We start with a nanobody that sits with its binding loops against the strands and loops of its target, a MORN repeat protein from Alphaproteobacteria.

Here is the target: MKHLIAAAATALIWAPALQAQAWETIETFGGAWASDWGEVWVMPRAAGYQGTYEEDNGRFTLDYDGHVFVGYWAEDMSGQRCDVPLMGSYYWGRLELGNSSTYPGFRMLWGYCNQGPLDKVWTFYERLPDGL

And here is the starting design: QLQLVESGGGLVQPGGSLRLSCAASGFTFGGYKMAWVRQPHGKGLEYIATIAPGGDETWYSDSVKGRFTISRDNAKNTLYLQMNSLKPEDTAMYYCAKTRLRKSGGVVITYKGQGTQVTVSS

Co-folded model of the target and the binder:
Amino acid sequence: MKHLIAAAATALIWAPALQAQAWETIETFGGAWASDWGEVWVMPRAAGYQGTYEEDNGRFTLDYDGHVFVGYWAEDMSGQRCDVPLMGSYYWGRLELGNSSTYPGFRMLWGYCNQGPLDKVWTFYERLPDGL
Amino acid sequence: QLQLVESGGGLVQPGGSLRLSCAASGFTFGGYKMAWVRQPHGKGLEYIATIAPGGDETWYSDSVKGRFTISRDNAKNTLYLQMNSLKPEDTAMYYCAKTRLRKSGGVVITYKGQGTQVTVSS
Repeated sequence: MKHLIAAAATALIWAPALQAQAWETIETFGGAWASDWGEVWVMPRAAGYQGTYEEDNGRFTLDYDGHVFVGYWAEDMSGQRCDVPLMGSYYWGRLELGNSSTYPGFRMLWGYCNQGPLDKVWTFYERLPDGL
Repeated sequence: QLQLVESGGGLVQPGGSLRLSCAASGFTFGGYKMAWVRQPHGKGLEYIATIAPGGDETWYSDSVKGRFTISRDNAKNTLYLQMNSLKPEDTAMYYCAKTRLRKSGGVVITYKGQGTQVTVSS
């Protein structure tokens, strides 16, 4: 049965499909992952995620903006120092969570500070089992 | 516990071929970029090849490009290095390595095996 048959031709039909995609992303992204930056721990939170990773006390947040999950990463030291601090550090940048058909996991777009297009990719390859 | 066990090294004449294998255990092998690195006696480590977790992207140093081929079999938790057209300067201890990336660029070894010796001599 289609979730919203009665609203198939309206924004409601489109909206349920977008909501289902968002909910599936929320359900599937939480947990521990093997990634480009090593092990990453992702915890769901109200309307988004927060996570940590090893390099330089890495941490991030993501929030749903009505279309995609976007947010910020921060580290205690990184490749570029920003002009203003965020999340307790001058070493931070933007994130946008995506999903790629090329990988079974997730692709996170990222960049330094508030500048430039998000043209760098942080790939989450496989979910890690409990205890690792 | 995490283990990387290299095998397939040995003595070979210049122009010859060898195939190295690395058996991995104790971690989710398919989730990590893997590398072959080598260390000639008395010298530092040289990254010679890397392969993405899915096997779909590879990198080779200029010193081995065109002669060496890195591959992986995630179902068998095994990393391979096919070495062709071997030269005396390829003589080194060869190591399998689990890696991650730095955000600023480059590859970081997080675990390295014990190695297998490759000697190319007349």

Every structure and outcome here is computed rather than measured. Numbering is sequential along each chain, without an antibody scheme.

The binder's Lys103 lies among the target's Trp37, Trp73 and Trp110, with a salt bridge to Glu75. Binder residues Lys98 and Arg100 pair with the target's Glu39 and Glu55, while the binder's Thr28, Tyr32, Pro53 and Leu101 add packing. This is our first parent sequence.

The first mutant has serine in place of Arg102, which grazes the target's Glu55, and arginine in place of Lys103, the residue among the tryptophans. Predicted binding drops sharply, and the parent sequence stays. No reliable pose emerges. Arginine keeps the charge at 103, so the site may need lysine's shape, though either substitution could be responsible.

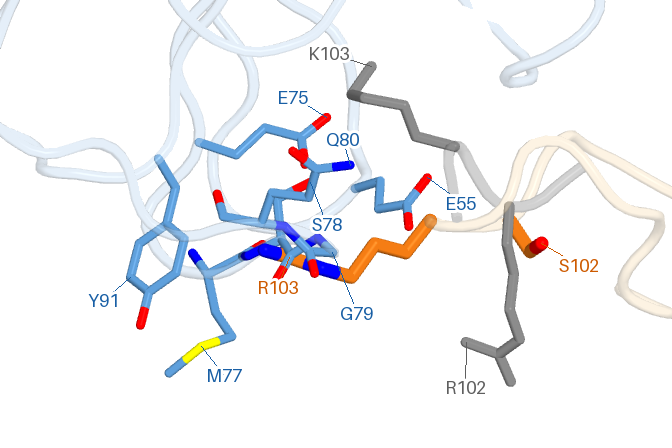
Arginine in place of Lys103 and serine in place of Arg102 are overlaid on the parent pose, old side chains gray and new ones orange, with target residues including Glu55 and Glu75 in blue. In every panel, a dashed line is a polar contact in that particular model; some don't hold up in repeat predictions, and the text doesn't count them.

Next come serine in place of Gly30, threonine in place of Arg102 and aspartate in place of Gly106. Gly30 and Arg102 only brush the target's Glu126 and Glu55, and Gly106 has no lasting contact. With these, computed affinity rises, and the mutant becomes the parent sequence. Ser30 hydrogen-bonds to the target's Glu126, Thr102 touches only lightly and Asp106 stays free, while Lys103 loses a backbone hydrogen bond to the target's Tyr112. The hydroxyl at 30 is a plausible cause, but it is not tested alone.

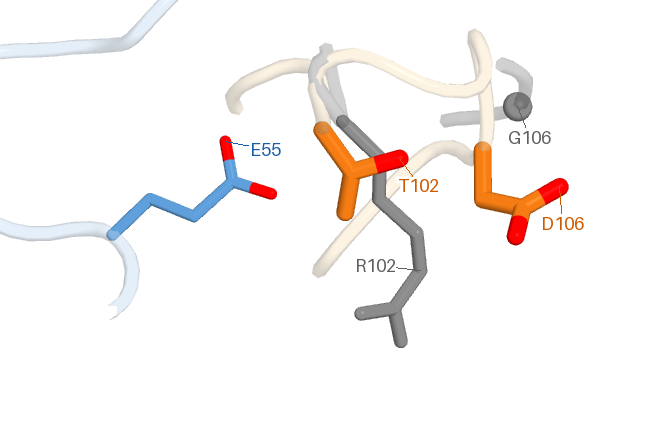
Threonine in place of Arg102 and aspartate in place of Gly106 appear with the target's Glu55.

Now take arginine in place of Thr28, tryptophan in place of Pro53 and serine in place of Thr102. Thr28 rests on the target's Glu126 and Leu128, Pro53 on its Tyr125, and Thr102 skims its Trp37 and Glu55. The affinity prediction comes back far down. No dependable pose is found; perhaps the larger side chains do not fit.

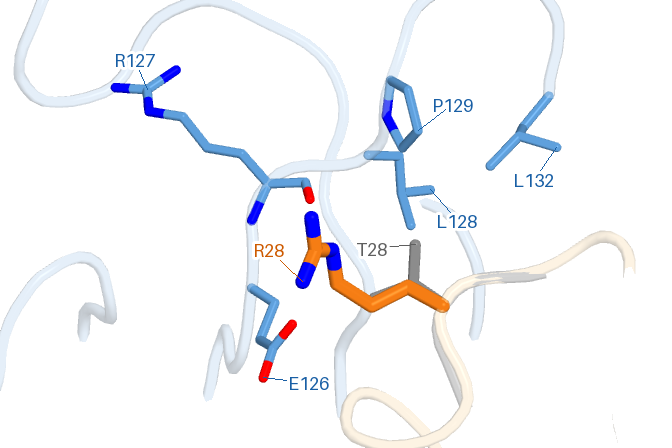
Arginine in place of Thr28 is overlaid on the parent pose by the target's Glu126 and Leu128.

Suppose the binder gets tyrosine in place of Lys33, which has no steady partner, and serine in place of the lightly touching Thr102. It is then predicted to bind worse. Tyr33 meets the target's Tyr125, but Leu101 stops packing against the target's Asp36, a loss that may outweigh the gain.

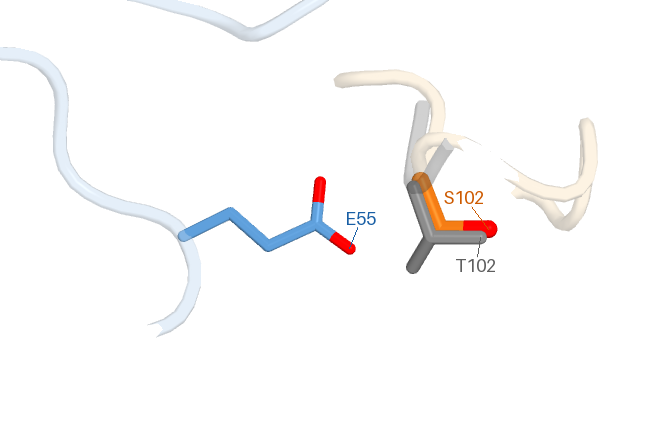
Serine in place of Thr102 appears with the target's Glu55.

We try alanine in place of Gly31, leucine in place of Gly54 and again serine in place of Thr102. Gly31 skims the target's Ala34, Ser35, Tyr125 and Glu126, while Gly54 has no regular contact. Modelled binding drops steeply, with no trustworthy pose. Possibly there is little room for a side chain at 31.

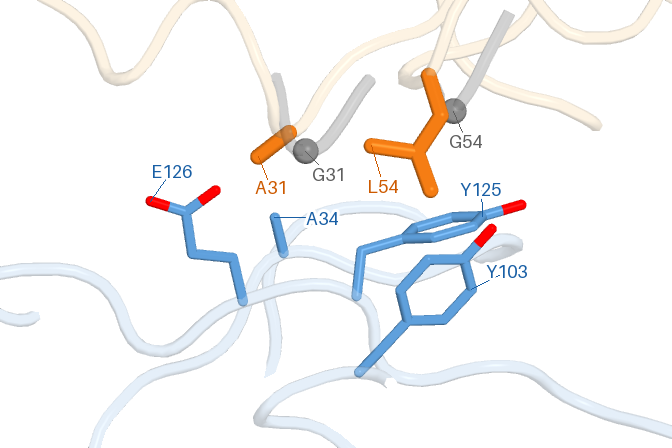
Alanine in place of Gly31 and leucine in place of Gly54 appear with the target's Tyr103, Tyr125 and Glu126.

The next mutant has isoleucine in place of Ser30, serine in place of Thr102 and asparagine in place of Lys103. In the parent sequence, Ser30 bonds to the target's Glu126 and Lys103 to its Tyr53 and Glu75. With these substitutions, predicted affinity falls a long way. The pose is uncertain, but isoleucine has no hydroxyl, and asparagine lacks lysine's reach and charge, so both may hurt.

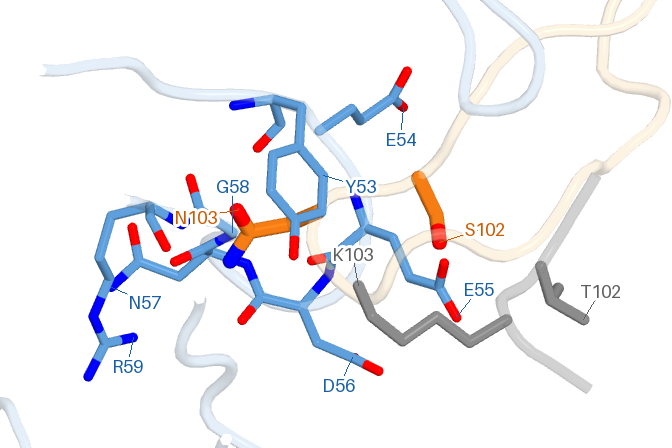
Asparagine in place of Lys103 and serine in place of Thr102 are overlaid on the parent pose near the target's Tyr53 and Glu55.

Consider arginine in place of Tyr32 and isoleucine in place of Pro53. Tyr32 lies against the target's Ala34 and Glu39, hydrogen-bonding to the latter, and Pro53 against its Tyr125. The computed verdict on affinity is far lower. The binder cannot be placed reliably, so a positive charge near that glutamate is apparently not enough.

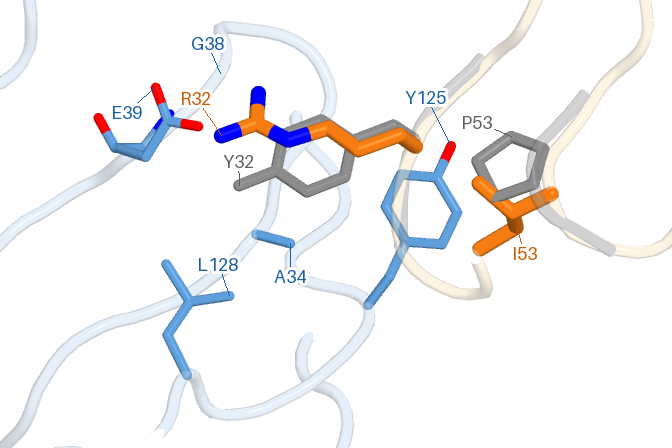
Arginine in place of Tyr32 and isoleucine in place of Pro53 are overlaid on the parent pose by the target's Glu39 and Tyr125.

If those same contact positions take asparagine in place of Tyr32 and serine in place of Pro53, the binder is expected to bind far worse. Again there is no clear pose. Small polar side chains probably cannot supply the packing of the rings they replace.

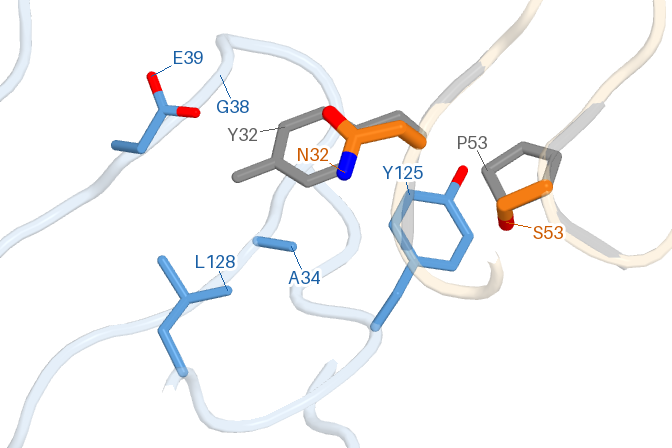
Asparagine in place of Tyr32 and serine in place of Pro53 are overlaid on the parent pose by the target's Ala34, Glu39 and Tyr125.

We then try phenylalanine in place of both Pro53 and Lys103, with isoleucine in place of Leu101. The first two meet the target's aromatic rings; Leu101 lies against its Asp36, their backbones hydrogen-bonded. Predicted binding plunges, and no pose is convincing. Phenylalanine might seem suited to tryptophans, but it cannot form lysine's salt bridge, which may be part of the cost.

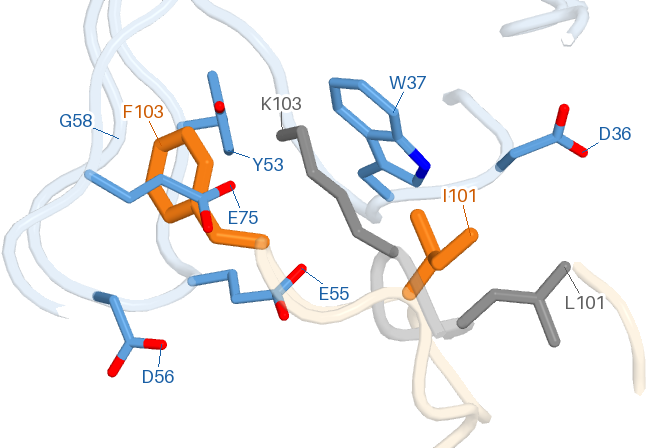
Phenylalanine in place of Lys103 and isoleucine in place of Leu101 are overlaid on the parent pose near the target's Asp36, Trp37 and Glu75.

With alanine in place of the lightly touching Gly31, and methionine in place of Leu101 against the target's Asp36, modelled affinity falls heavily. There is no reliable pose, so contacts cannot tell us why.

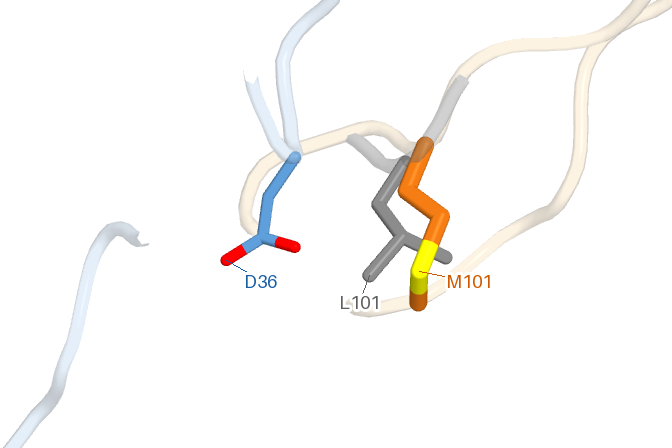
Methionine in place of Leu101 appears with the target's Asp36.

Now comes lysine in place of Tyr32, partner of the target's Glu39, with serine in place of the peripheral Thr102. The affinity forecast is sharply down, and the binder finds no settled position. Like arginine, lysine may be a poor stand-in for a flat ring.

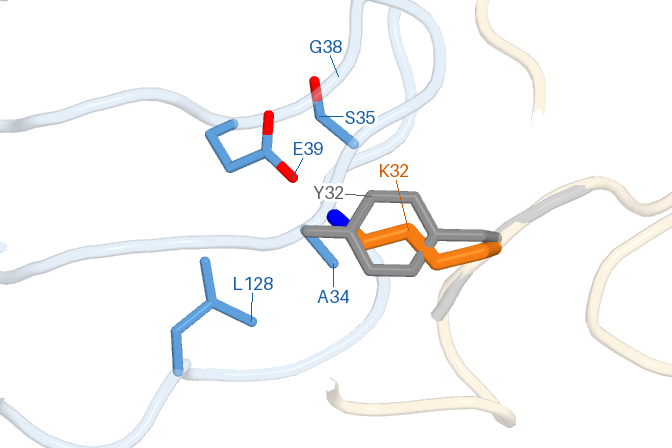
Lysine in place of Tyr32 is overlaid on the parent pose by the target's Ala34 and Glu39.

Give the binder histidine in place of Phe27, which grazes the target's Leu132, and asparagine in place of Tyr32, and it is predicted to bind far worse. Its placement is unresolved. Pro53 is intact this time, which adds to the suspicion that losing Tyr32 is costly.

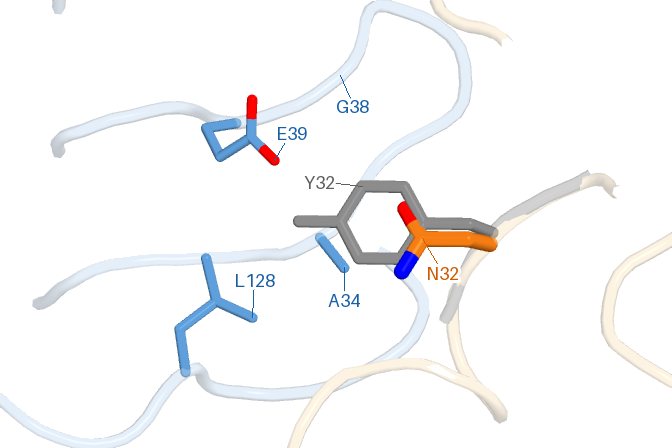
Asparagine in place of Tyr32 is overlaid on the parent pose by the target's Ala34 and Glu39.

We try aspartate in place of Tyr32, lysine in place of Arg100 and tyrosine in place of Leu101. All are contact positions, with Arg100 lying on the target's Trp37 and Gly38 and bridging to its Glu54 and Glu55. Computed binding drops greatly, leaving no credible pose. Aspartate may repel the target's Glu39, and lysine may span the glutamates less well.

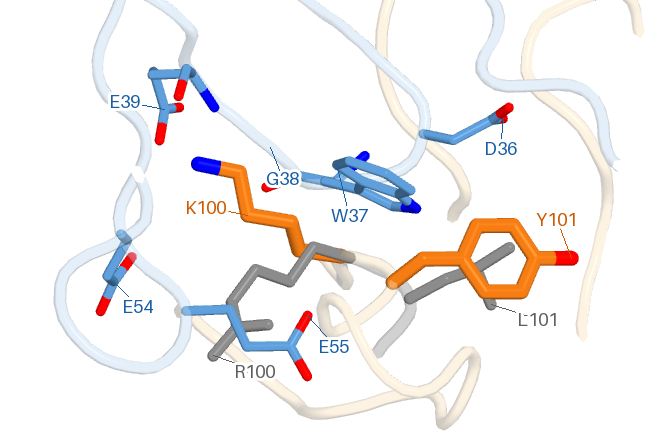
Lysine in place of Arg100 and tyrosine in place of Leu101 are overlaid on the parent pose near the target's Asp36, Glu54 and Glu55.

With just alanine in place of Gly31 and serine in place of Thr102, both at glancing contacts, predicted affinity falls far. Ala31 now presses on the target's Glu126, and Lys103 on its Tyr112, so the contacts do not explain the loss. The loop may need glycine's backbone freedom.

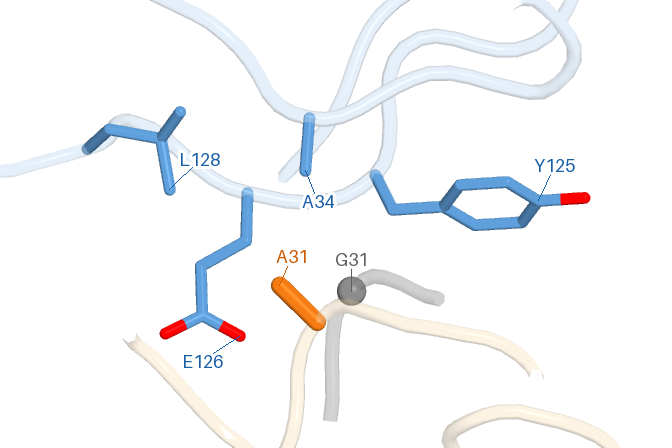
Alanine in place of Gly31 appears with the target's Ala34, Tyr125 and Glu126.

Next is tyrosine in place of Gly54, which has no steady partner, with serine in place of Thr102, beside the target's Trp37 and Glu55. The affinity prediction comes back up, and this mutant becomes the parent sequence. Tyr54 lies against the target's Tyr103 and Tyr125 and hydrogen-bonds to the latter's backbone. Ser30 also gains packing on the target's Glu126, and Lys103 on its Tyr112. Ser102 still hardly touches, so the new ring is the likelier cause.

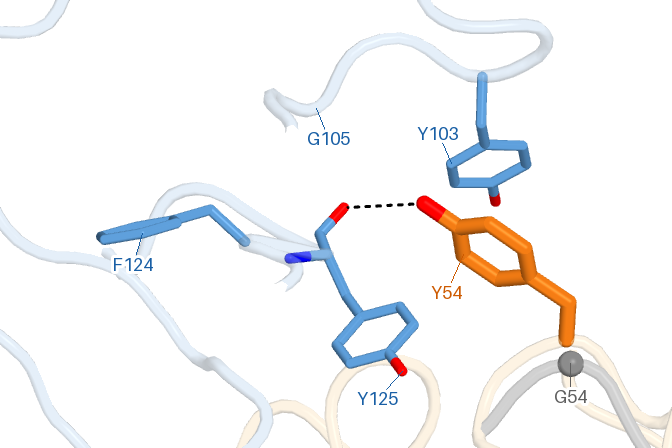
Tyrosine in place of Gly54 appears with the target's Tyr103 and Tyr125.

Suppose we put histidine in place of Tyr32, on the target's Ala34 and Glu39, and glycine in place of both Tyr54, on its tyrosines, and the peripheral Ser102. The binder is expected to bind far worse, and no firm pose emerges. Lost aromatic packing and looser loops could both contribute.

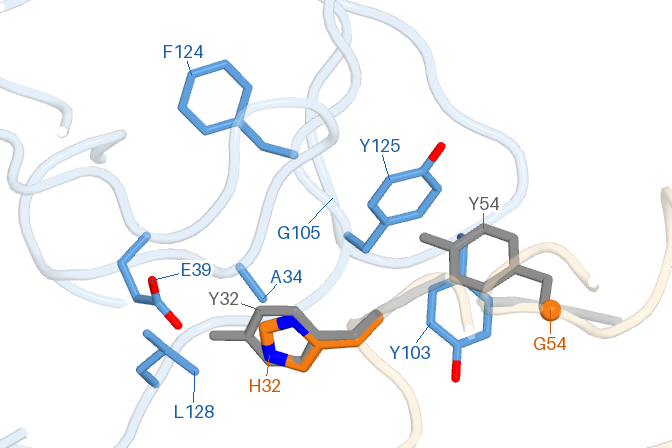
Histidine in place of Tyr32 and glycine in place of Tyr54 are overlaid on the parent pose by the target's Glu39, Tyr103 and Tyr125.

The best design therefore carries Ser30, Tyr54, Ser102 and Asp106. It is predicted to bind far better than the start, with moderate confidence in the modelled interface.

Here is its sequence: QLQLVESGGGLVQPGGSLRLSCAASGFTFSGYKMAWVRQPHGKGLEYIATIAPYGDETWYSDSVKGRFTISRDNAKNTLYLQMNSLKPEDTAMYYCAKTRLSKSGDVVITYKGQGTQVTVSS

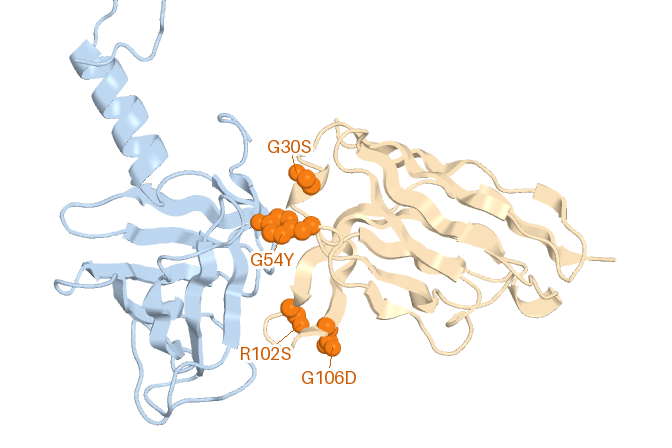
The whole final complex shows the target in pale blue, the binder in pale orange and side chains that differ from the start as orange spheres.

So what does this target want? The predictions favor positive binder residues facing its glutamates: Lys98 for Glu39, Arg100 for Glu54 and Glu55, and Lys103, whose long chain lies among tryptophans, for Glu75. They favor tyrosines at binder positions 32 and 54, which both pack and hydrogen-bond, and a small hydrogen-bond donor at 30. They also favor keeping the binder's Thr28, Pro53 and Leu101 for packing and glycine at 31, while 102 and 106 contribute little contact.

What they disfavor is replacing the binder's Tyr32 or Lys103, even with similar chemistry, or adding bulk where it already lies close. Since the substitutions come in groups, these preferences are inferences, but they point toward keeping the established contacts and building new ones from idle positions beside them.